Side-chain changes in a minibinder for a BON domain-containing protein

The target is a BON domain-containing protein from unclassified Betaproteobacteria, and the sequence used here may be just one domain of it.

Target sequence: MRALILLASILAATSALAQQAATDAPPFPAQPSGDFLALDRNRDGYISRLEAAGDKEIAKRFAYFDIDNDGRLSEREYAMAREDIEKRVLRDSVITARVKAALLAEKGIPSTTISVETYEGRVQLSGFVHSPDIVSRAGRVTANVNGVRTVHNAISVK

Starting binder, a 64-residue minibinder with two helices: DDGSLSLEEMFKRLFEIFIEEFNKLLKKFKDDDLDDDDIEEIFEEFVEVFIEVLIEVYKKHNNQ

Structure prediction before any mutation:
């Protein structure tokens, strides 16, 4: 009964936060972002491949988002690359939360001693547990989580 | 310490996981100049996932 009251409270709070955030939306701004300006060191309105080396996530995506194939990213192409990065980070954060939840819900797994990191659906488990059985179970629980592509099980027995 | 949690304690810890992961996500985006609409969209997606997870945990606890 108390758990249902807690759930209802969470739902009510989320509704209030969403309503509070929906206020004065300014017109779509035309100016470059601070991140773009930090990379565009020669201030020509583009990011070269060399300048992109200052941000590993942009560098990884440089060739794909250089739509004009001119060896540089415009502010628009940079914004598209940022959006792709944001979608990837969000997906991985969701997977991490799901993995942590699945470990918590599995009886006998000390989920608070297990660290979870996710990149592009690849999950790494680390930390310390009491037995090899728990290591194996944590790996299997994690592998069954929605969105997990692979599991690197680096949990140690202490 | 038997490692067994009440449903209430599991929900509390799930909420803590959700908040921690949301804060980590916002930290990763700190240099991206997110506006309020971007933050709201991210938050709404996390809430949707959180509710889905709560339901799954509730079902698992009931069906033990």
């Amino acid at each position: 009964m108390r758990a249902l009251i807690l759930l209802a409270s969470i739902l009510a709070a989320t509704s209030a936060l969403a309503q509070q955030a929906a206020t004065d939306a300014p017109p779509f701004p035309a100016q470059p972002s601070g991140d773009f300006l930090a990379l565009d060191r020669n201030r020509d309105g583009y990011i070269s491949r060399l300048e992109a080396a200052g941000d590993k996530e942009i560098a990884k995506r440089f060739a794909y988002f250089d739509i004009d194939n001119d060896g540089r990213l415009s502010e628009r192409e940079y914004a598209m690359a940022r959006e792709d990065i944001e979608k990837r980070v969000l997906r991985d954060s969701v997977i991490t939360a799901r993995v942590k939840a699945a470990l918590l819900a599995e009886k006998g797994i000390p989920s608070t001693t297990i660290s979870v990191e996710t990149y592009e659906g690849r999950v790494q488990l680390s930390g310390f547990v009491h037995s090899p059985d728990i290591v194996s179970r944590a790996g299997r629980v994690t592998a069954n989580v929605n969105g997990v592509r692979t599991v690197h099980n680096a949990i140690s027995v202490k | 310490d038997d490692g067994s949690l009440s449903l209430e304690e599991m929900f509390k810890r799930l909420f803590e996981i959700f908040i921690e992961e949301f804060n980590k996500l916002l930290k990763k985006f700190k240099d991206d100049d997110l506006d309020d609409d971007d933050i709201e969209e991210i938050f709404e997606e996390f809430v949707e996932v959180f509710i889905e997870v709560l339901i799954e945990v509730y079902k698992k606890h009931n069906n033990q």

The site is mostly helical. One part lies near the target's N-terminus, from R2 to about A21. The other runs from E86 to T112, where nonpolar residues such as V89, L90, A97, A101 and L104 sit among charged ones such as R98, K100 and E106.

All structures and binding effects here are computed, not measured. Each mutant is made from the running best, initially the starting binder, and its substitutions are carried forward only if it replaces that design.

The thing to know about G3D is that it is predicted to leave the interaction with the target about as it was. This position in the binder's N-terminal loop has no steady target contact as glycine or aspartate, which probably explains why the added charge is tolerated.

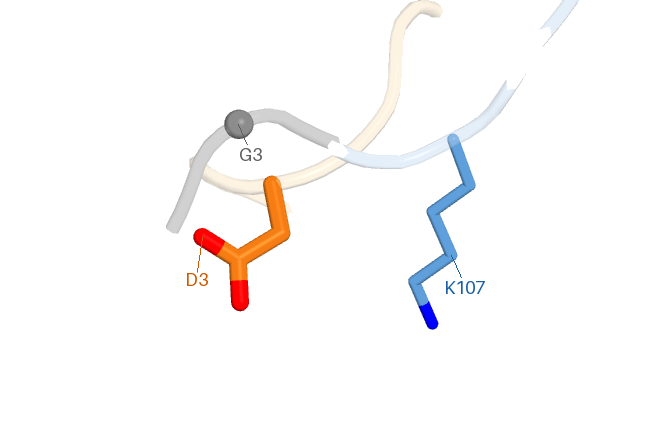
G3D near target K107, with the old side chain gray, the new one orange and target residues blue. In every panel, a dashed line is a polar contact in that particular model; some don't hold up in repeat predictions, and the text doesn't count them.

The predicted interaction between the target and the K12Q+L34Y+F50Q variant suffers badly, and the binder cannot be placed with confidence. Binder K12 and L34 only graze the target, whereas F50, in helix 2, rests against target I10. Trading that greasy ring for a polar amide is a plausible cause, though it cannot be separated from the other changes.

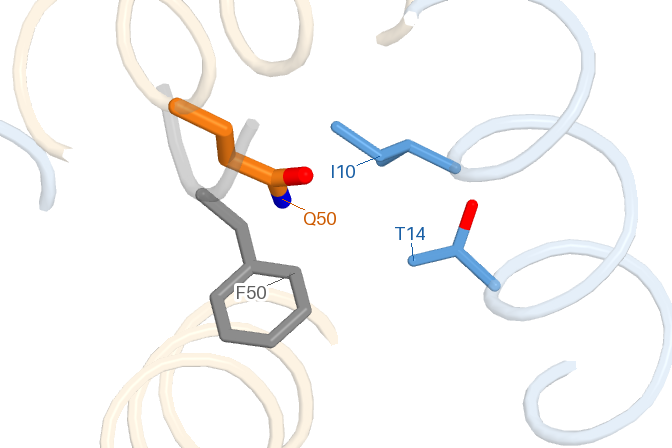
F50Q with target I10 and T14.

Relative to the running best, M10Q+E21Q+K60Y makes a far poorer predicted binder, with no reliable bound structure. In the starting design, binder M10 brushes target L104 and A105, E21 lies against target T96 and A97 while forming a salt bridge with K100, and K60 pairs with target E106. Neither glutamine nor tyrosine can keep those charge pairs, which may account for the loss.

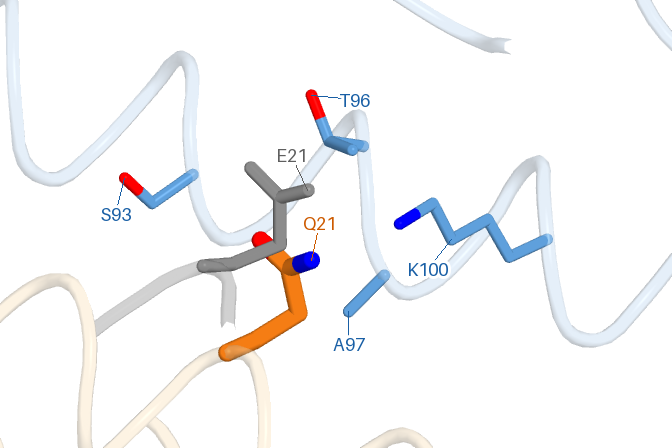
E21Q with target S93, T96, A97 and K100.

Following E21R+D32Y+D33N, the modelled complex shows severely impaired binding and an uncertain arrangement. Arginine at binder position 21 would face target K100 with a like charge. In the loop between the binder's helices, D32 gives up a salt bridge with target R82, and D33, which hydrogen-bonds to the backbone of target G34, is altered too. Any of these could contribute.

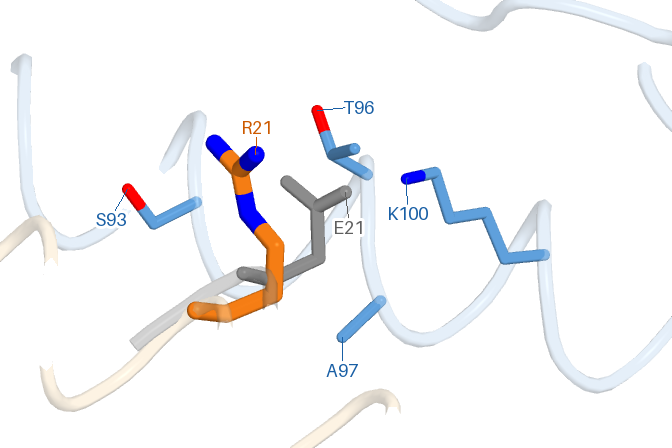
E21R with target S93, T96, A97 and K100.

N23K is expected to leave the interaction with the target essentially alone. Neither side chain at this helix 1 position makes steady contact with the target. A few contacts appear elsewhere, including binder L54 with target L7, but bring no evident benefit.

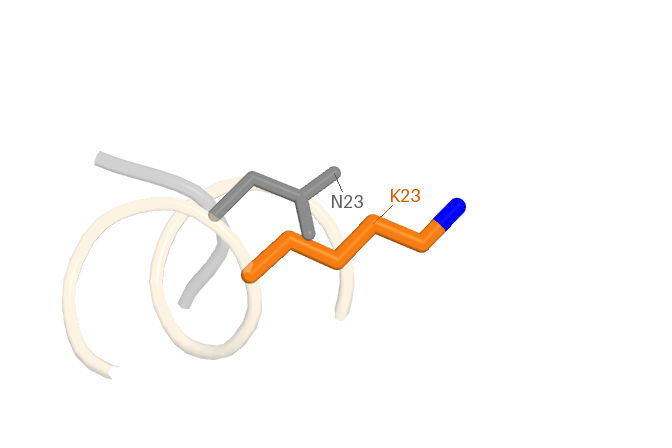
N23K, with no target residue close enough to be drawn.

The interaction between the target and the E45Q variant is predicted to suffer greatly, leaving no trustworthy placement. Binder E45, in helix 2, leans on target L90 and has no salt bridge with the target. Glutamine is almost the same shape, so the contacts do not explain the result, but this substitution is damaging on its own.

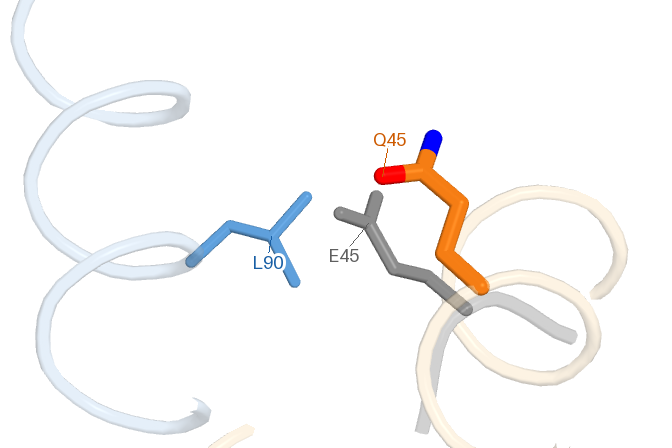
E45Q beside target L90.

Relative to the running best, F15W+E20Y+K60R gives a much poorer predicted binder whose position on the target is unresolved. Binder F15 sits against target I10, E20 lightly touches target K100, and K60 pairs with target E106. Arginine keeps the positive charge, but all three replacements are bulkier, and no single one can be blamed.

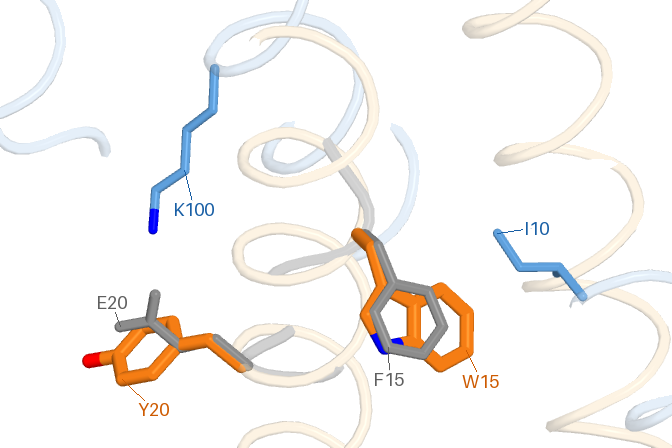
F15W and E20Y laid onto the earlier design's pose, with target I10 and K100.

Following E8R+F15S+D32N, computed binding is heavily impaired, and no dependable complex emerges. Binder E8 forms a salt bridge with target R2, so arginine would turn attraction into repulsion. Serine removes the ring that meets target I10, and asparagine removes the charge that pairs with target R82, although that charge also sits close to the target's acidic D35 and E86. Their separate effects are unknown.

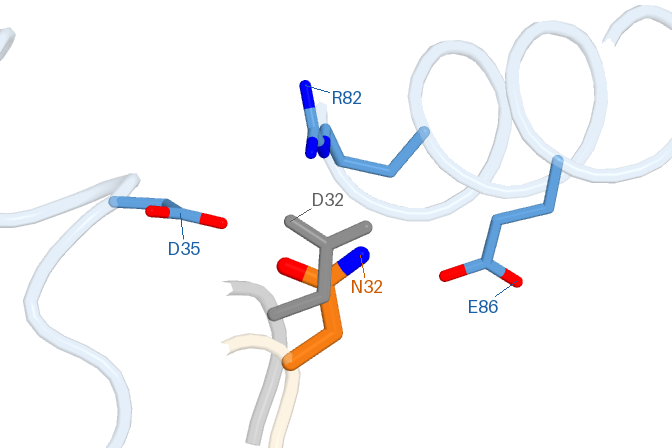
D32N with target D35, R82 and E86.

The thing to know about L14F+D33T+V53F is that it weakens the predicted interaction. The binder shifts on the target. Its L14 contacts target A101 and L104, but F14 keeps only A101, while F53 now covers A101, L104 and A105, a patch the valine hardly reached. T33 loses the hydrogen bond to target G34, and binder V49 leaves target V94. Two large rings may crowd the same patch, and new contacts elsewhere do not make up the loss.

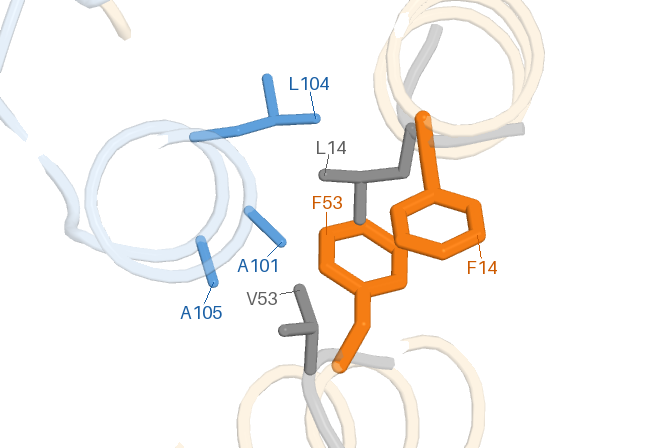
V53F and L14F with target A101, L104 and A105, the old binder laid onto the new pose.

The modelled interaction between the target and the D33F+E45Q+Q64R variant suffers severely, with no credible docking. Phenylalanine cannot make binder D33's side-chain hydrogen bond, and the terminal Q64 only skims target K107. E45Q, beside target L90, is already enough for such a loss, so little can be learned about its companions.

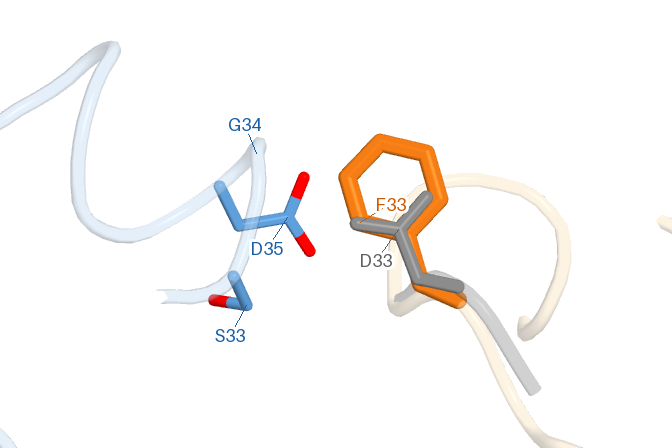
D33F laid onto the earlier design's pose, with target S33, G34 and D35.

Relative to the running best, L5A+K28P+K60L is expected to be a far poorer binder, and its placement is uncertain. Binder L5 and K28 have only glancing contacts, with target L104 and V89 respectively, but proline could disrupt helix 1, and leucine cannot pair with target E106. Every K60 replacement so far accompanies a large loss, though always alongside other substitutions.

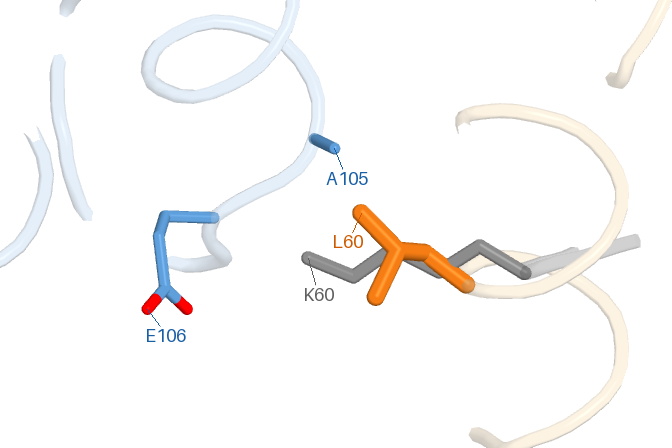
K60L with target A105 and E106.

Following L14F+D36M+F46L, predicted binding falls sharply and the complex is poorly defined. Binder D36 has no steady target contact, but L14 sits against target A101 and L104, and F46 against target L90 and S93. Enlarging one of these side chains and shrinking the other may spoil the fit. The earlier L14F mutant still holds a pose, so that substitution does not always abolish one.

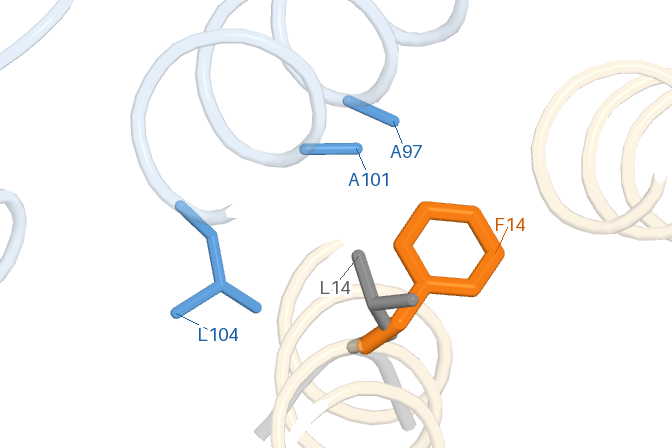
L14F with target A97, A101 and L104.

I17E is predicted to weaken the interaction drastically, leaving no convincing bound arrangement. Binder I17, in helix 1, nestles against target A97 and K100. A nearby lysine might seem to invite glutamate, but much of a lysine side chain is hydrocarbon. The likely lesson is that this spot needs nonpolar packing and penalizes a partly buried charge.

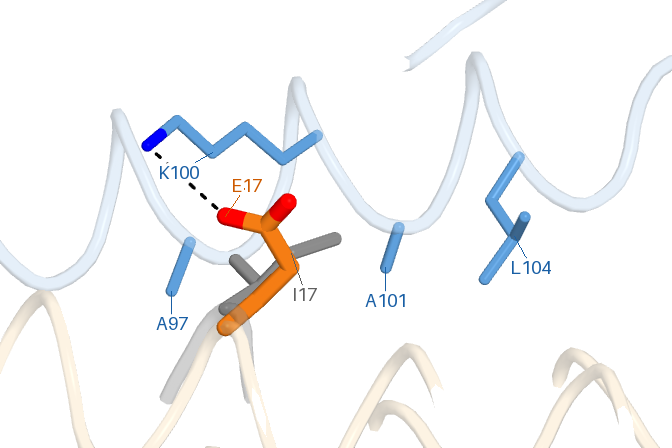
I17E among target A97, K100, A101 and L104.

The predicted interaction between the target and the F29L variant benefits. At the end of the binder's helix 1, leucine meets the same target residues as phenylalanine, E86 and V89. Elsewhere, binder F22 gains contact with target A21, D32 with target E86, and D33 with target S33. The smaller, still nonpolar side chain may let this end settle more closely. F29L becomes the running best.

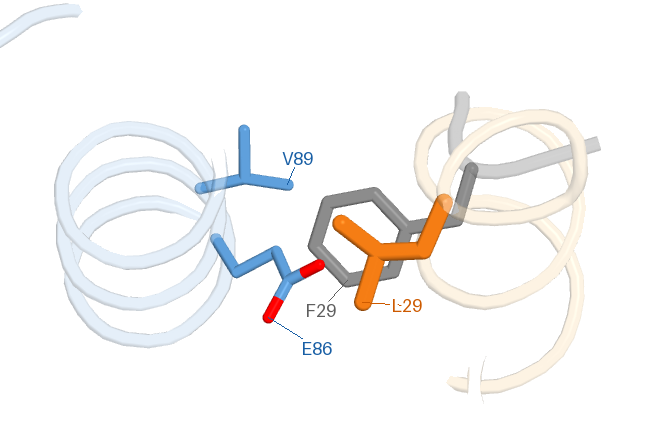
F29L against target E86 and V89.

Relative to the running best, now carrying F29L, D31G makes a roughly equivalent predicted binder. It removes a binder loop charge close to the like-charged target D35, which glycine merely grazes. Binder L34 and I42 lose contact with target E86 and L90 respectively, perhaps offsetting any relief. The running best is unchanged.

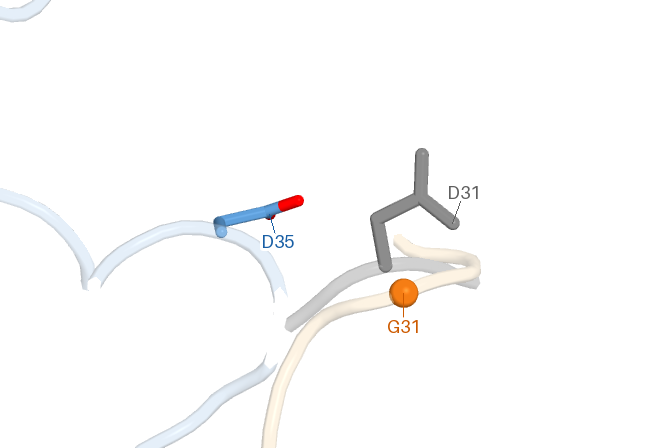
D31G near target D35.

Following V47I+E52K+L54V, the complex shows impaired binding in the model. All three lie in the binder's helix 2. I47 keeps the contact with target T14, but K52 loses the salt bridge with target R98, and the shorter V54 retains target L7 while losing I10. The charge reversal and the reduced packing are both reasonable suspects.

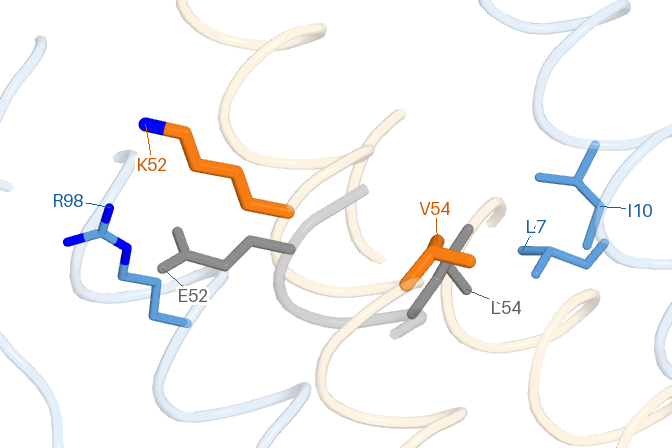
L54V and E52K with target L7, I10 and R98.

The thing to know about F15N is that it leaves the predicted interaction about the same. In the running best, binder F15 no longer has a steady target contact, and asparagine just brushes target I10 and A13. The ring appears dispensable in this background, a reason for caution in blaming position 15 for the earlier losses with tryptophan and serine.

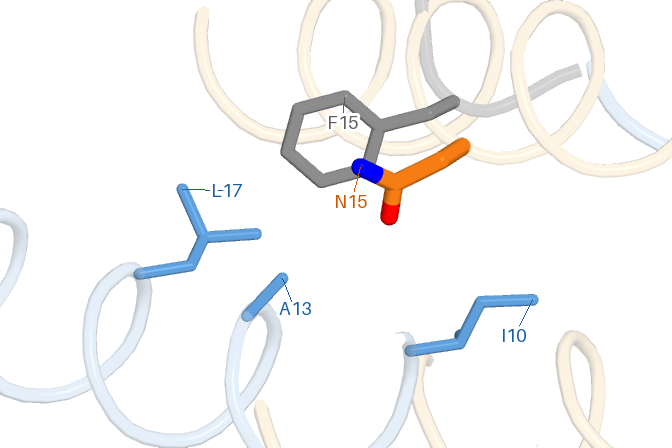
F15N with target I10, A13 and L17.

The interaction between the target and the D2N+D31G+F43K variant is predicted to benefit. Binder N2 exchanges contact with target P110 for light touches on G108 and I109, and G31 removes the like charge near target D35. Binder F43 rests on target T14 and A18, whereas K43 only skims L17, A18 and A21.

Contacts also rearrange along helix 1: binder F11 reaches target S9, F15 reaches A16, and I17 trades A97 for L104, while F50 in helix 2 leaves target I10. The gain may come from this resettling. D31G alone makes little difference, which points to D2N, F43K or the combination. All three join F29L in the running best.

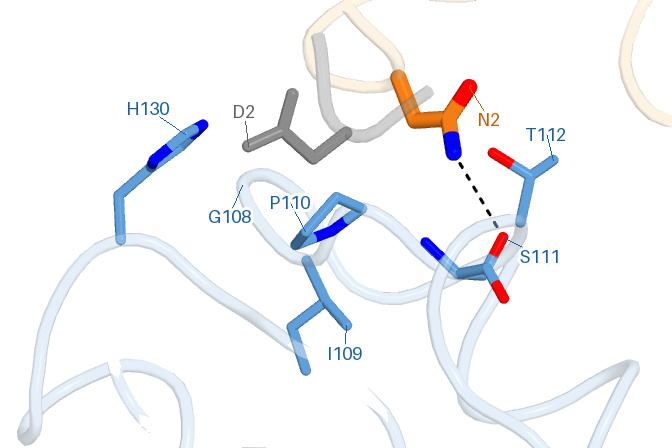
D2N with target G108, I109, P110 and T112.

Relative to the running best, N62L gives a comparable predicted binder. Near the end of helix 2, the asparagine scarcely reaches target R2, and leucine makes no steady contact. Binder N2 gains hydrogen bonds to the backbone of target A105 and K107 without a clear benefit, and N62L is not kept.

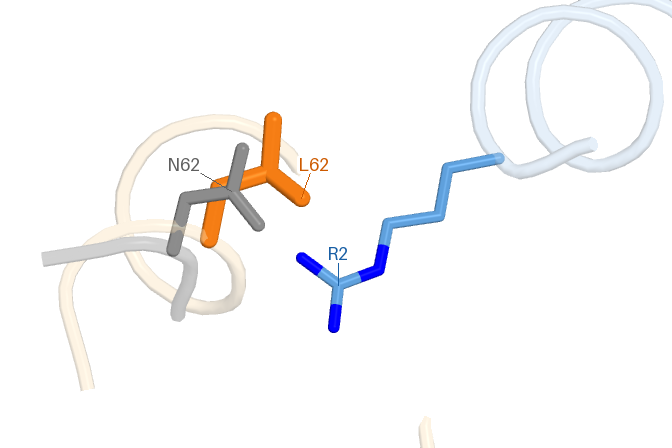
N62L near target R2.

The best design overall is D2N+F29L+D31G+F43K, which has a confidently modelled interface and is predicted to bind far better than the starting binder.

Final sequence: DNGSLSLEEMFKRLFEIFIEEFNKLLKKLKGDDLDDDDIEEIKEEFVEVFIEVLIEVYKKHNNQ

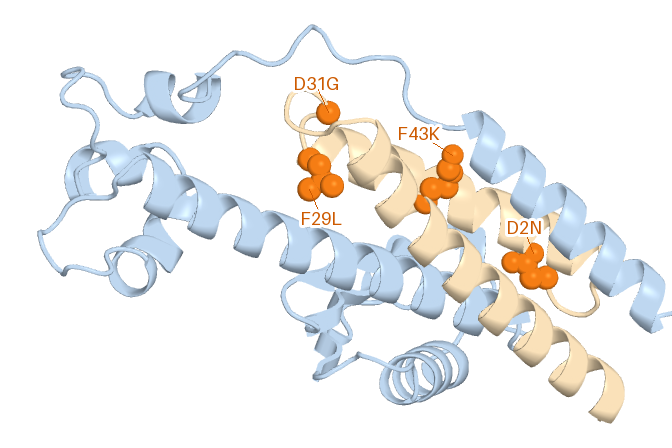
The whole final complex, with the target pale blue, the binder pale orange and side chains that differ from the start as orange spheres.

The predictions favor a nonpolar binder face along the target's V89 to A105 stretch. Binder M10, L14 and I17 cover the area around target L104, F18 meets A97, and L25, F46 and V49 cover V89 to V94. The clearest evidence supports a nonpolar side chain at binder position 17 and leucine over phenylalanine at 29. Binder F11, F15, I19, V47, F50, L54 and Y58 line the target's N-terminal helix, although position 15 tolerates asparagine in the F29L background and the best design has lysine at 43.

Around that face, the predictions favor complementary charges: binder E21 for target K100, E52 for target R98 and K60 for target E106, though none is tested alone. They also favor keeping binder E45, for reasons the contacts leave unclear. What to avoid, on the same computed evidence, is an acid at binder position 17, glutamine at 45 and, less certainly, reversed charges at the salt bridges or large rings at both 14 and 53.